Interviewer: The target is a YciI family protein from an unclassified Sphingobium: MFIVSLHYIVDLPTVDSHMDAHVAWLKAGLADGWLLVAGRKVPRDGGILIARGVKADIEAKVATDPFVLNGVAEVTLTQFNPSFVADGLEFLKT

The starting antibody Fv, numbered sequentially along its heavy (H:) and light (L:) chains, is: VH: QVQLVQSGAEVKKPGASVKVSCKASGYTFTEYYMQWVRQAPGQGLEWMGEIYPKSGVTEYTENFKDRVTMTRDTSTSTVYMELSSLRSEDTAVYYCARGLDEKDSGSGFYVWGQGTLVTVSS VL: DIQMTQSPSSLSASVGDRVTITCGASENFLFDLNWYQQKPGKAPKLLIYGINELADGVPSRFSGSGSGTDFTLTISSLQPEDFATYYCQNDDYKYHTFGQGTKVEIK

This is the structural model for those sequences.
């Protein structure tokens, strides 16, 4: 599994001008099933995605994020194995 | 002392326009979105739109986009909301409000003006 | 646009009661949910921002919770000064939609 950390490198008005495209991209990722969670950081200096799949595929998908394409955010990708999961989340171990 | 001071009450006829002012003090005017919210008598709050004073960029709701214009004067730290083609249903208290955080339109409306009553009557 | 529906539209309560107001969104959203208090003839006052963060000067008897489409404002022990109308707000990057309000009255 992957934690995708986005860090904004432009001001919030510029981030917001790209947000419609970014949200459409998030919804597509959720519908395709590779994106499991997306949320805003607190404080609002970026976002976090939780993704599942093969590393090369996740890297390719993240590269198509409008925030990445337009220089809005920098990406840090962290891979981890979900060795311990809560009841009802066993599907994450597959 | 962050303050928003609005212009006084107005009485207008249908088809006229009204321009409400909101003068800011006690903070860096250009760095915060200014919001406009109205409230008809006995009704709830209705967000109308916003302006970012540094750039002058605006966003309006669909209900108002054809009739509302928001502007600012950075030399006087003042935002203006002009509503045209007034109808009786535009009778309301009009508020300006500022968010908690610089540059963030989505940060909760922390500072409010005192409200401006606009009455539209034939 | 996301619509915000509050429940109940009004309630009567006594000083010391625990009061719960709910706010439902028409769809999931990624952005903030805020709560405001308004007294007659006054501008609204921010109570809660970011779902569960108290604004400055707001007493700890106020709390916010929720996730997905379902959010709650709780007043743990109602005080005389808490009789007011309460509004939720979806506060995103573009639009800032209010709920229709919940009036809290003295029983």
């Amino acid at each position: 599994m992957f934690i995708v950390s986005l860090h904004y490198i432009v001001d919030l008005p510029t981030v917001d001008s790209h947000m419609d495209a970014h949200v459409a991209w998030l919804k597509a990722g959720l519908a395709d099933g590779w994106l499991l969670v997306a949320g805003r950081k607190v404080p609002r200096d970026g976002g976090i995605l939780i993704a599942r799949g093969v590393k090369a595929d996740i890297e390719a998908k993240v590269a198509t994020d409008p925030f990445v394409l337009n220089g809005v955010a920098e990406v840090t990708l962290t891979q981890f194995n979900p060795s311990f999961v809560a009841d009802g989340l066993e599907f994450l171990k597959t | 002392q962050v303050q928003l001071v609005q212009s006084g009450a107005e009485v207008k006829k249908p088809g006229a326009s009204v321009k409400v002012s909101c003068k800011a003090s006690g903070y860096t005017f250009t760095e915060y979105y200014m919001q406009w919210v109205r409230q008809a008598p006995g009704q709830g709050l209705e967000w109308m739109g916003e302006i970012y004073p540094k750039s002058g960029v605006t966003e309006y709701t669909e209900n108002f986009k054809d009739r509302v214009t928001m502007t600012r004067d950075t030399s006087t730290s003042t935002v203006y909301m002009e509503l045209s083609s007034l109808r009786s249903e535009d009778t309301a208290v009009y508020y300006c409000a500022r968010g908690l955080d610089e540059k963030d339109s989505g940060s909760g409306f922390y500072v409010w003006g005192q409200g401006t009553l606009v009455t539209v009557s034939s | 646009d996301i619509q915000m529906t509050q429940s109940p539209s009004s309630l009567s309560a006594s000083v010391g009661d625990r009061v719960t107001i709910t706010c439902g969104a028409s769809e999931n959203f990624l952005f903030d949910l805020n709560w405001y208090q308004q007294k007659p003839g006054k501008a609204p006052k921010l109570l809660i921002y970011g779902i569960n963060e108290l604004a400055d000067g707001v007493p700890s008897r106020f709390s916010g919770s929720g996730s997905g489409t379902d959010f709650t404002l709780t007043i743990s022990s109602l005080q005389p000064e808490d009789f007011a109308t309460y509004y939720c707000q979806n506060d995103d990057y573009k639009y800032h939609t209010f709920g229709q309000g919940t009036k809290v009255e003295i029983k």

Designer: All structures and binding outcomes here are computed, not measured.

Interviewer: The first mutant has Y to F at position H:52 and D to Y at position L:32. What do the original residues touch?

Designer: H:Y52 rests on the target's P13, and L:D32 forms a salt bridge with its R40. The pair is predicted to be neutral, so the starting design remains the reference. H:F52 keeps the proline contact, while L:Y32 lies against R40 and V42 and hydrogen-bonds to the R40 backbone, perhaps offsetting the lost charge pair.

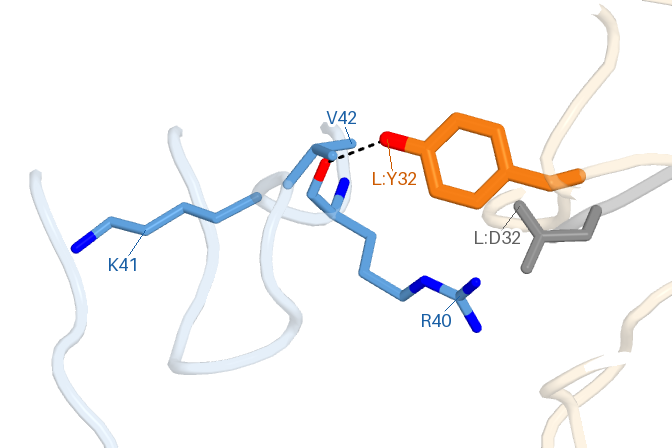
D to Y at position L:32 beside R40, K41 and V42, with the old side chain gray, the new one orange and target residues blue. The close-ups each come from a single predicted structure, whose polar contacts are dashed; a bond that most other predictions lack is treated as absent in the text.

Interviewer: What about K to G at position H:103 with D to V at position L:32?

Designer: H:K103 leans on L12, and L:D32 pairs with R40. The mutant ranks about level with the reference and is set aside. Glycine only grazes L12 and P13, and valine makes no lasting contact, so neither original side chain seems essential here.

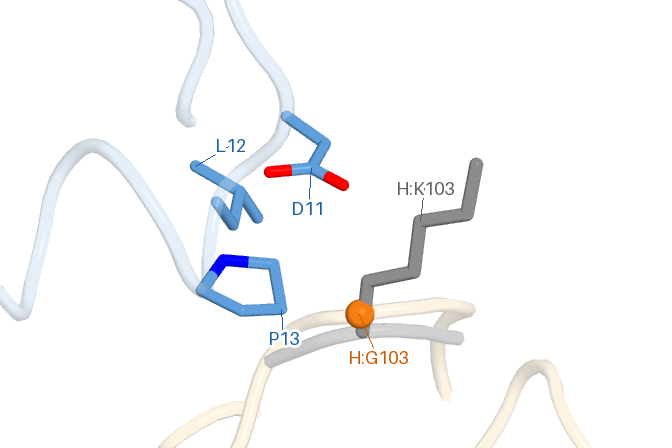
K to G at position H:103, with the target's D11, L12 and P13.

Interviewer: Next come S to K at position H:105 and L to Y at position L:30.

Designer: H:S105 brushes D16, and L:L30 brushes the target's L26, A38 and R40. Predicted affinity rises, and this becomes the reference. H:K105 settles against D16, L:Y93 extends its contacts to V23, and L:Y30 has no steady partner. A long, positive side chain plausibly suits the acidic D16, though either mutation could be responsible.

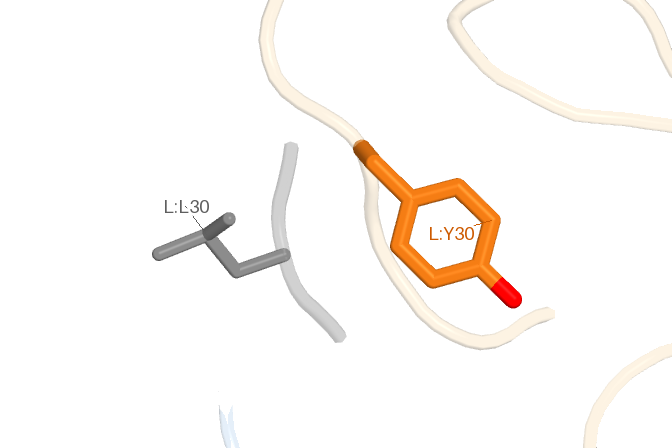
L to Y at position L:30, with the old binder overlaid on the new pose and no target residue near enough to draw.

Interviewer: And Y to E at position H:52 with F to I at position L:29?

Designer: H:Y52 covers P13, while L:F29 has no stable contact. This ranks worse, so the reference stands. Glutamate hardly reaches P13, and isoleucine stays off the target. A charged side chain is probably a poor substitute for a ring against proline.

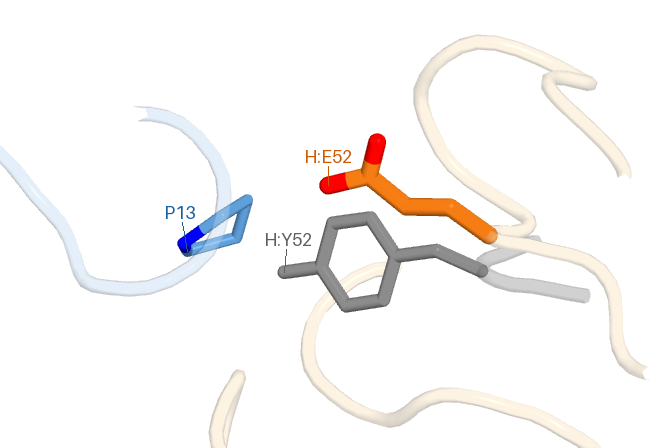
Y to E at position H:52, beside the target's P13.

Interviewer: How about F to H at position L:29 and K to F at position L:94?

Designer: L:F29 sits clear of the target, but L:K94 makes a salt bridge with D20. The mutant scores far below the reference and is dropped. No reliable binding arrangement emerges. Losing the charge partner of D20 is a plausible cause, although the histidine may contribute.

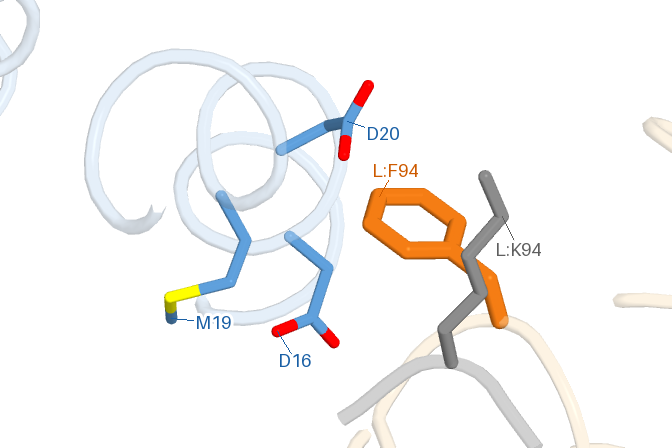
K to F at position L:94, with the target's D16, M19 and D20.

Interviewer: Now Y to Q at position H:52 and Y to F at position L:93.

Designer: H:Y52 meets P13. L:Y93, in the third light-chain binding loop, lies along a target helix at M19, D20 and V23 and hydrogen-bonds to D20. The predicted effect is negative, and neither mutation is kept. Both replacements retain their packing, and H:D104 gains a salt bridge with R40, but phenylalanine lacks the hydroxyl that bonds to D20. That loss, or the missing ring at H:52, could explain it.

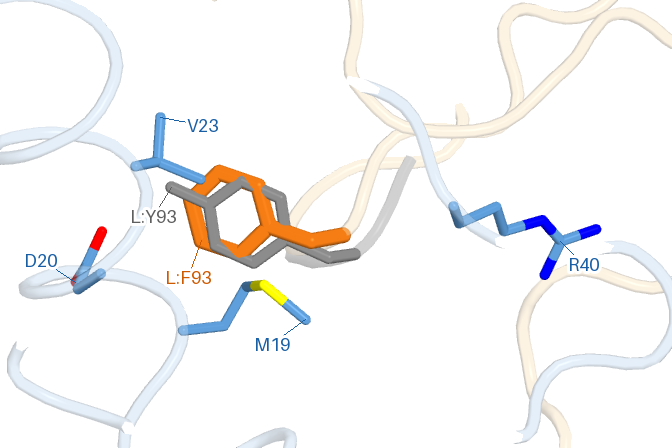
Y to F at position L:93, with the target's M19, D20, V23 and R40.

Interviewer: What happens with D to N at position H:104 and Y to W at position L:93?

Designer: H:D104 touches L12 and forms a salt bridge with R44, while L:Y93 holds the helix and bonds to D20. Predicted affinity is essentially unchanged, as is the reference. Asparagine keeps L12 and hydrogen-bonds to R44. Tryptophan covers M19 and V23 and still bonds to D20, suggesting that another ring with a hydrogen-bond donor can serve.

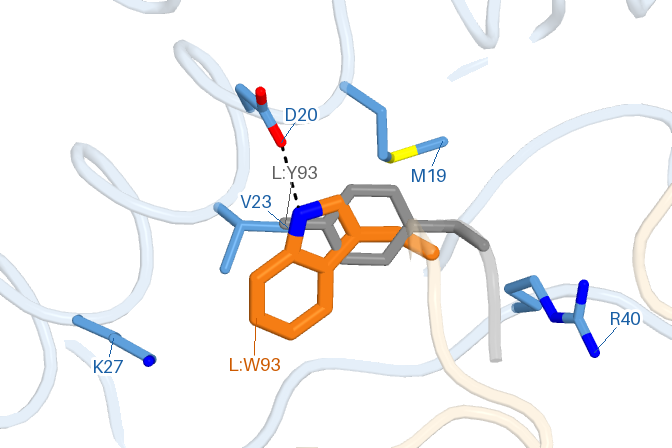
Y to W at position L:93, with the target's M19, D20, V23, K27 and R40.

Interviewer: Take K to I at position H:103 and K to N at position H:105.

Designer: These lysines, in the third heavy-chain loop, rest on P13 and D16 respectively. The mutant ranks far worse and is discarded, with no dependable placement on the target. Removing two positive charges near an acidic patch may be costly. Since H:103 tolerates glycine in an earlier mutant, suspicion falls on losing H:K105 or introducing the branched isoleucine.

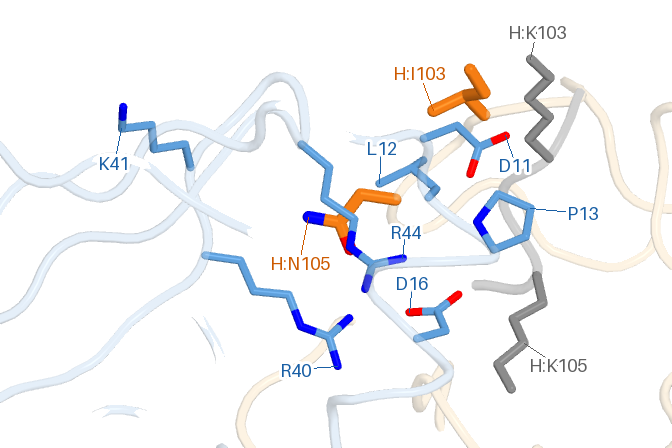
K to I at position H:103 and K to N at position H:105, overlaid on the earlier pose near D11, L12, P13, D16, R40, K41 and R44.

Interviewer: Then there are Y to F at position H:33 and G to M at position H:106.

Designer: H:Y33 skims P13 and D16, and H:G106 has no consistent contact. Together the mutations are predicted to be beneficial, giving a new reference. H:F33 sits on P13, H:M106 reaches R40, and L:Y30 now meets K27. Methionine can lie along an arginine's hydrocarbon stem, probably adding contact that glycine cannot offer.

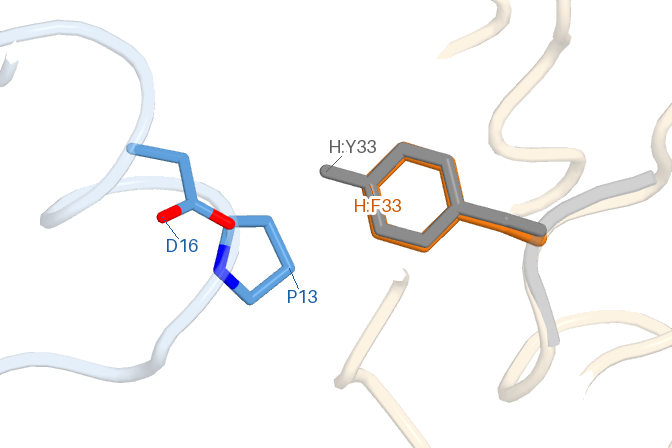
Y to F at position H:33, with the target's P13 and D16.

Interviewer: What of M to P at position H:106 and H to R at position L:96?

Designer: H:M106 lies against R40, whereas L:H96 has no regular target partner. Predicted affinity falls sharply, so both stay as they are. The model finds no convincing pose. Proline might distort the loop, or the added arginine might be unwelcome near R40 and R44.

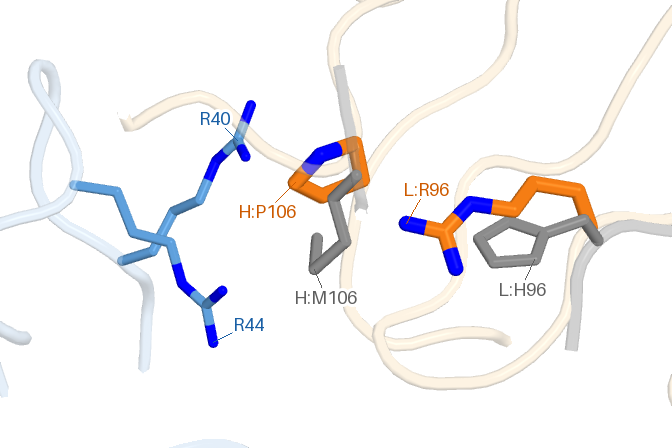
M to P at position H:106 and H to R at position L:96, with the target's R40 and R44.

Interviewer: And F to V at position L:29 alone?

Designer: L:F29 makes no sustained contact. The mutant scores above the reference and replaces it. Valine also stays off the target, but nearby L:F31 picks up packing and a backbone hydrogen bond with R40. The effect looks indirect, perhaps through how the first light-chain loop settles.

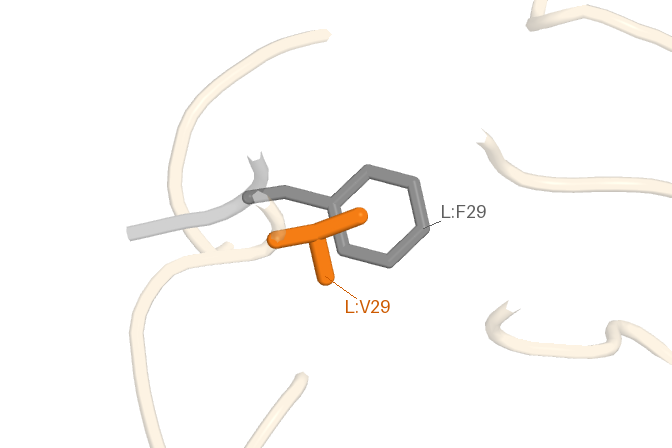
F to V at position L:29, with no target residue near enough to draw.

Interviewer: How does F to Y at position H:33 fare?

Designer: H:F33 rests on P13. Restoring tyrosine is predicted to be neutral, and phenylalanine stays. Tyrosine also covers P13, though the L:F31 backbone bond to R40 disappears. Either ring seems adequate, which suggests that H:M106 supplies most of the earlier paired gain.

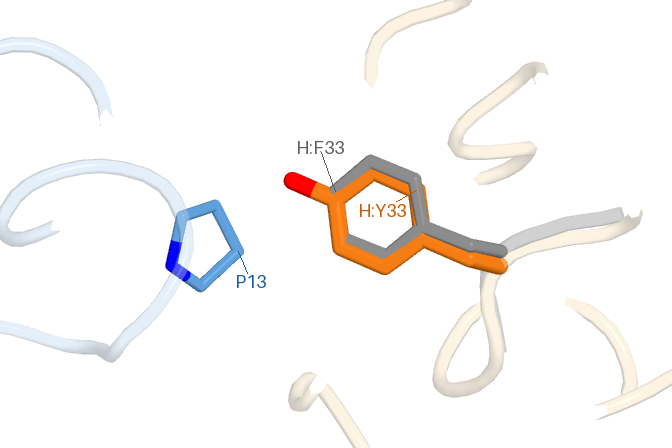
F to Y at position H:33, beside the target's P13.

Interviewer: Consider M to N at position H:106 with Y to N at position L:93.

Designer: In the current reference, H:M106 leans on R44, and L:Y93 spans D16, M19, D20 and V23, bonding to D20. The predicted effect is strongly negative, and the mutant is left behind. H:N106 scarcely reaches either arginine. L:N93 keeps the D20 bond but packs only against M19, and the H:F33 contact and L:F31 backbone bond vanish. The shorter, polar side chains probably cover too little surface.

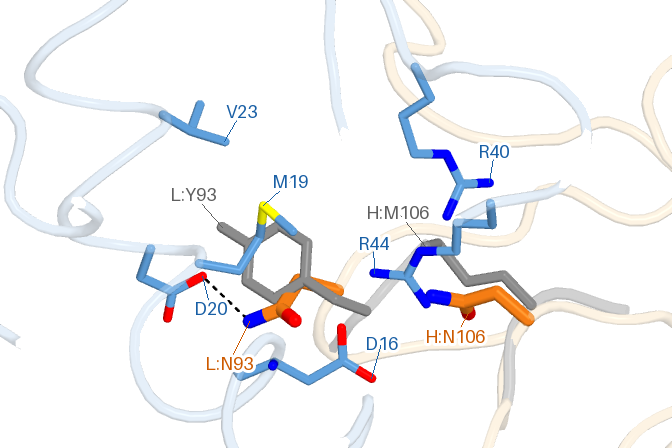
Y to N at position L:93 and M to N at position H:106, with the target's D16, M19, D20, V23, R40 and R44.

Interviewer: What about F to L at position H:33 and Y to M at position L:93?

Designer: These rings cover P13 and the helix around D20, respectively. The mutant ranks far below the reference, which stays. No trustworthy complex is predicted. Both replacements are hydrophobic, but neither is flat and methionine lacks tyrosine's donor, so hydrophobicity alone seems insufficient at one or both sites.

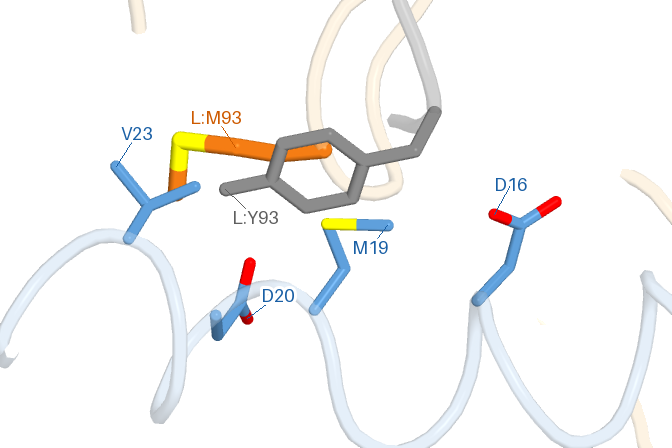
Y to M at position L:93, with the target's D16, M19, D20 and V23.

Interviewer: Next are F to L at position L:31 and D to Y at position L:32.

Designer: L:F31 nestles against M19, V23 and R40 and makes its backbone bond to R40, while L:D32 supplies the salt bridge. The pair is predicted to be deleterious and is not adopted. Leucine touches V42 instead, and tyrosine lies on R40. Contacts with K27 and D16 are lost elsewhere, although H:K103 gains a salt bridge with D11. Given the earlier tolerance for L:Y32, losing the phenylalanine is the likelier cause.

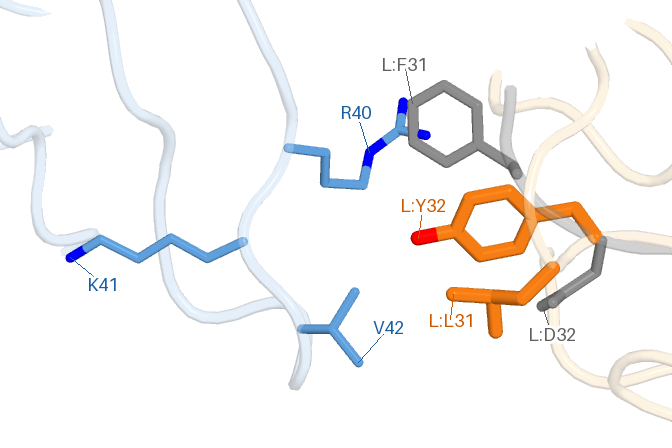
F to L at position L:31 and D to Y at position L:32 near R40, K41 and V42, with the old binder overlaid on the new pose.

Interviewer: And D to E at position H:104 with D to Q at position L:32?

Designer: These aspartates pair with R44 and R40 respectively, and H:D104 also touches L12. Predicted affinity falls, so both aspartates remain. The longer glutamate keeps L12 and R44 but comes close to the like-charged D16. Glutamine touches R40 without a salt bridge. Repulsion may contribute, but the two effects cannot be separated.

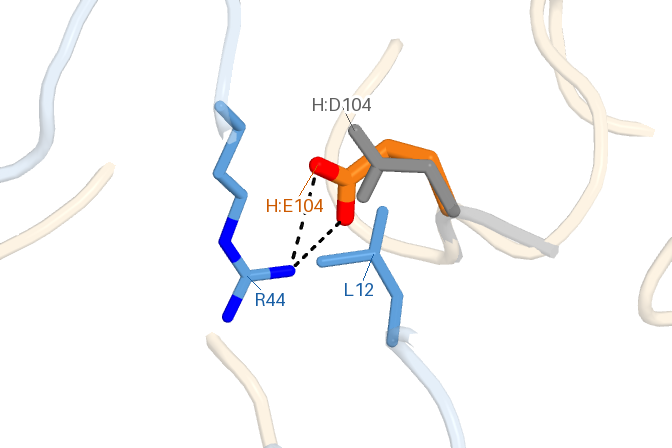
D to E at position H:104, with the target's L12 and R44.

Interviewer: What does F to Y at position L:31 do by itself?

Designer: L:F31 fits among M19, V23 and R40, bonding to R40 through its backbone. The mutant scores far below the reference and is rejected. Tyrosine makes only glancing contact with all three, and L:Y93 loses D16. This largely nonpolar site apparently cannot accommodate the added hydroxyl.

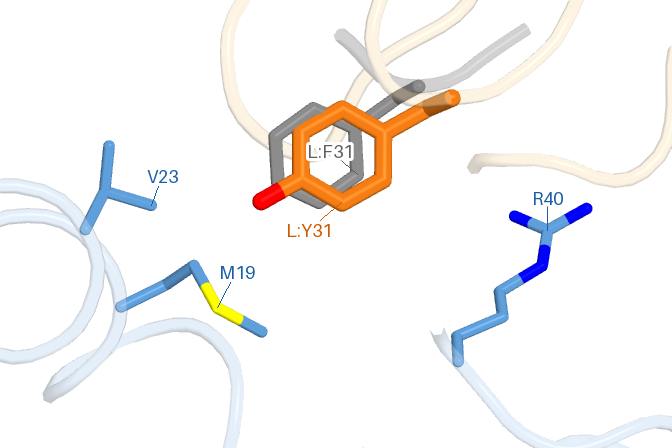
F to Y at position L:31, with the target's M19, V23 and R40.

Interviewer: How about D to Y at position L:32 with Y to S at position L:93?

Designer: L:D32 pairs with R40, and L:Y93 stretches from D16 to V23, bonding to D20. This ranks far worse, leaving the reference in place. L:Y32 packs against and hydrogen-bonds to R40, and H:D104 gains a salt bridge there, but L:F31 loses its hold on that arginine. Serine touches only M19 and is probably too small to cover the helix.

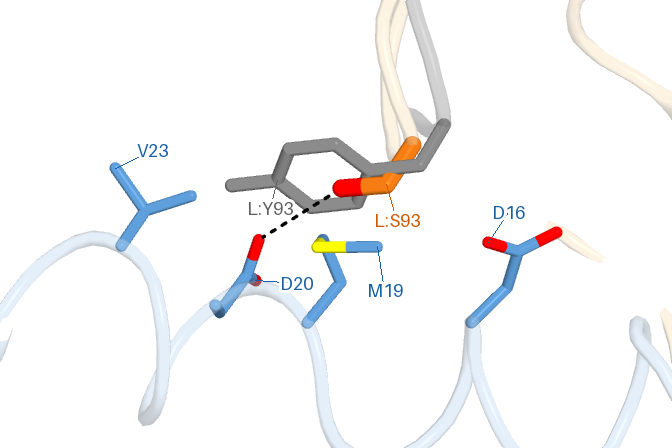
Y to S at position L:93, with the target's D16, M19, D20 and V23.

Interviewer: Which design comes out best overall?

Designer: The reference carrying H:F33, H:K105, H:M106, L:V29 and L:Y30. It ranks far better than the start, with a confidently predicted interface: VH: QVQLVQSGAEVKKPGASVKVSCKASGYTFTEYFMQWVRQAPGQGLEWMGEIYPKSGVTEYTENFKDRVTMTRDTSTSTVYMELSSLRSEDTAVYYCARGLDEKDKMSGFYVWGQGTLVTVSS VL: DIQMTQSPSSLSASVGDRVTITCGASENVYFDLNWYQQKPGKAPKLLIYGINELADGVPSRFSGSGSGTDFTLTISSLQPEDFATYYCQNDDYKYHTFGQGTKVEIK

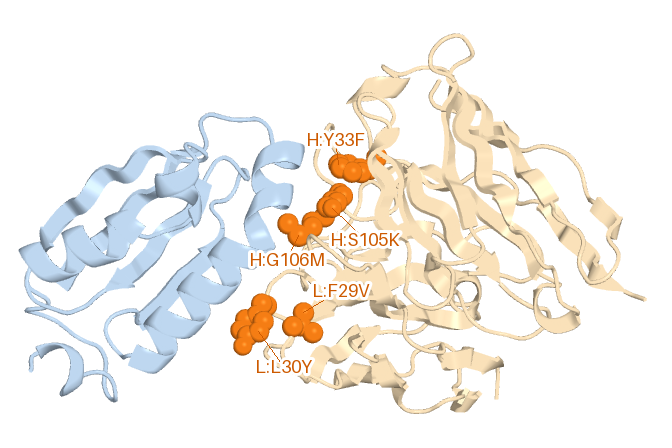
The final complex, with the target pale blue, the binder pale orange and side chains that differ from the start as orange spheres.

Interviewer: So what does this target want from a binder?

Designer: The predictions favor aromatic packing around M19 and V23: phenylalanine at L:31, and a ring that can hydrogen-bond to D20, tyrosine or tryptophan, at L:93. They also favor phenylalanine or tyrosine at H:33 and H:52 against P13, methionine at H:106 by the arginines, and valine at L:29 supporting the loop.

Lysines at L:94 and H:105 suit D20 and D16. Aspartates at L:32 and H:104 suit R40 and R44, though those salt bridges appear replaceable in some settings.

The clearest thing to avoid is tyrosine at L:31. With less certainty, because the evidence comes from paired mutations, the predictions also disfavor leucine there, nonaromatic residues at L:93, H:33 or H:52, proline or asparagine at H:106, glutamate at H:104, and removing the lysines that face D16 and D20.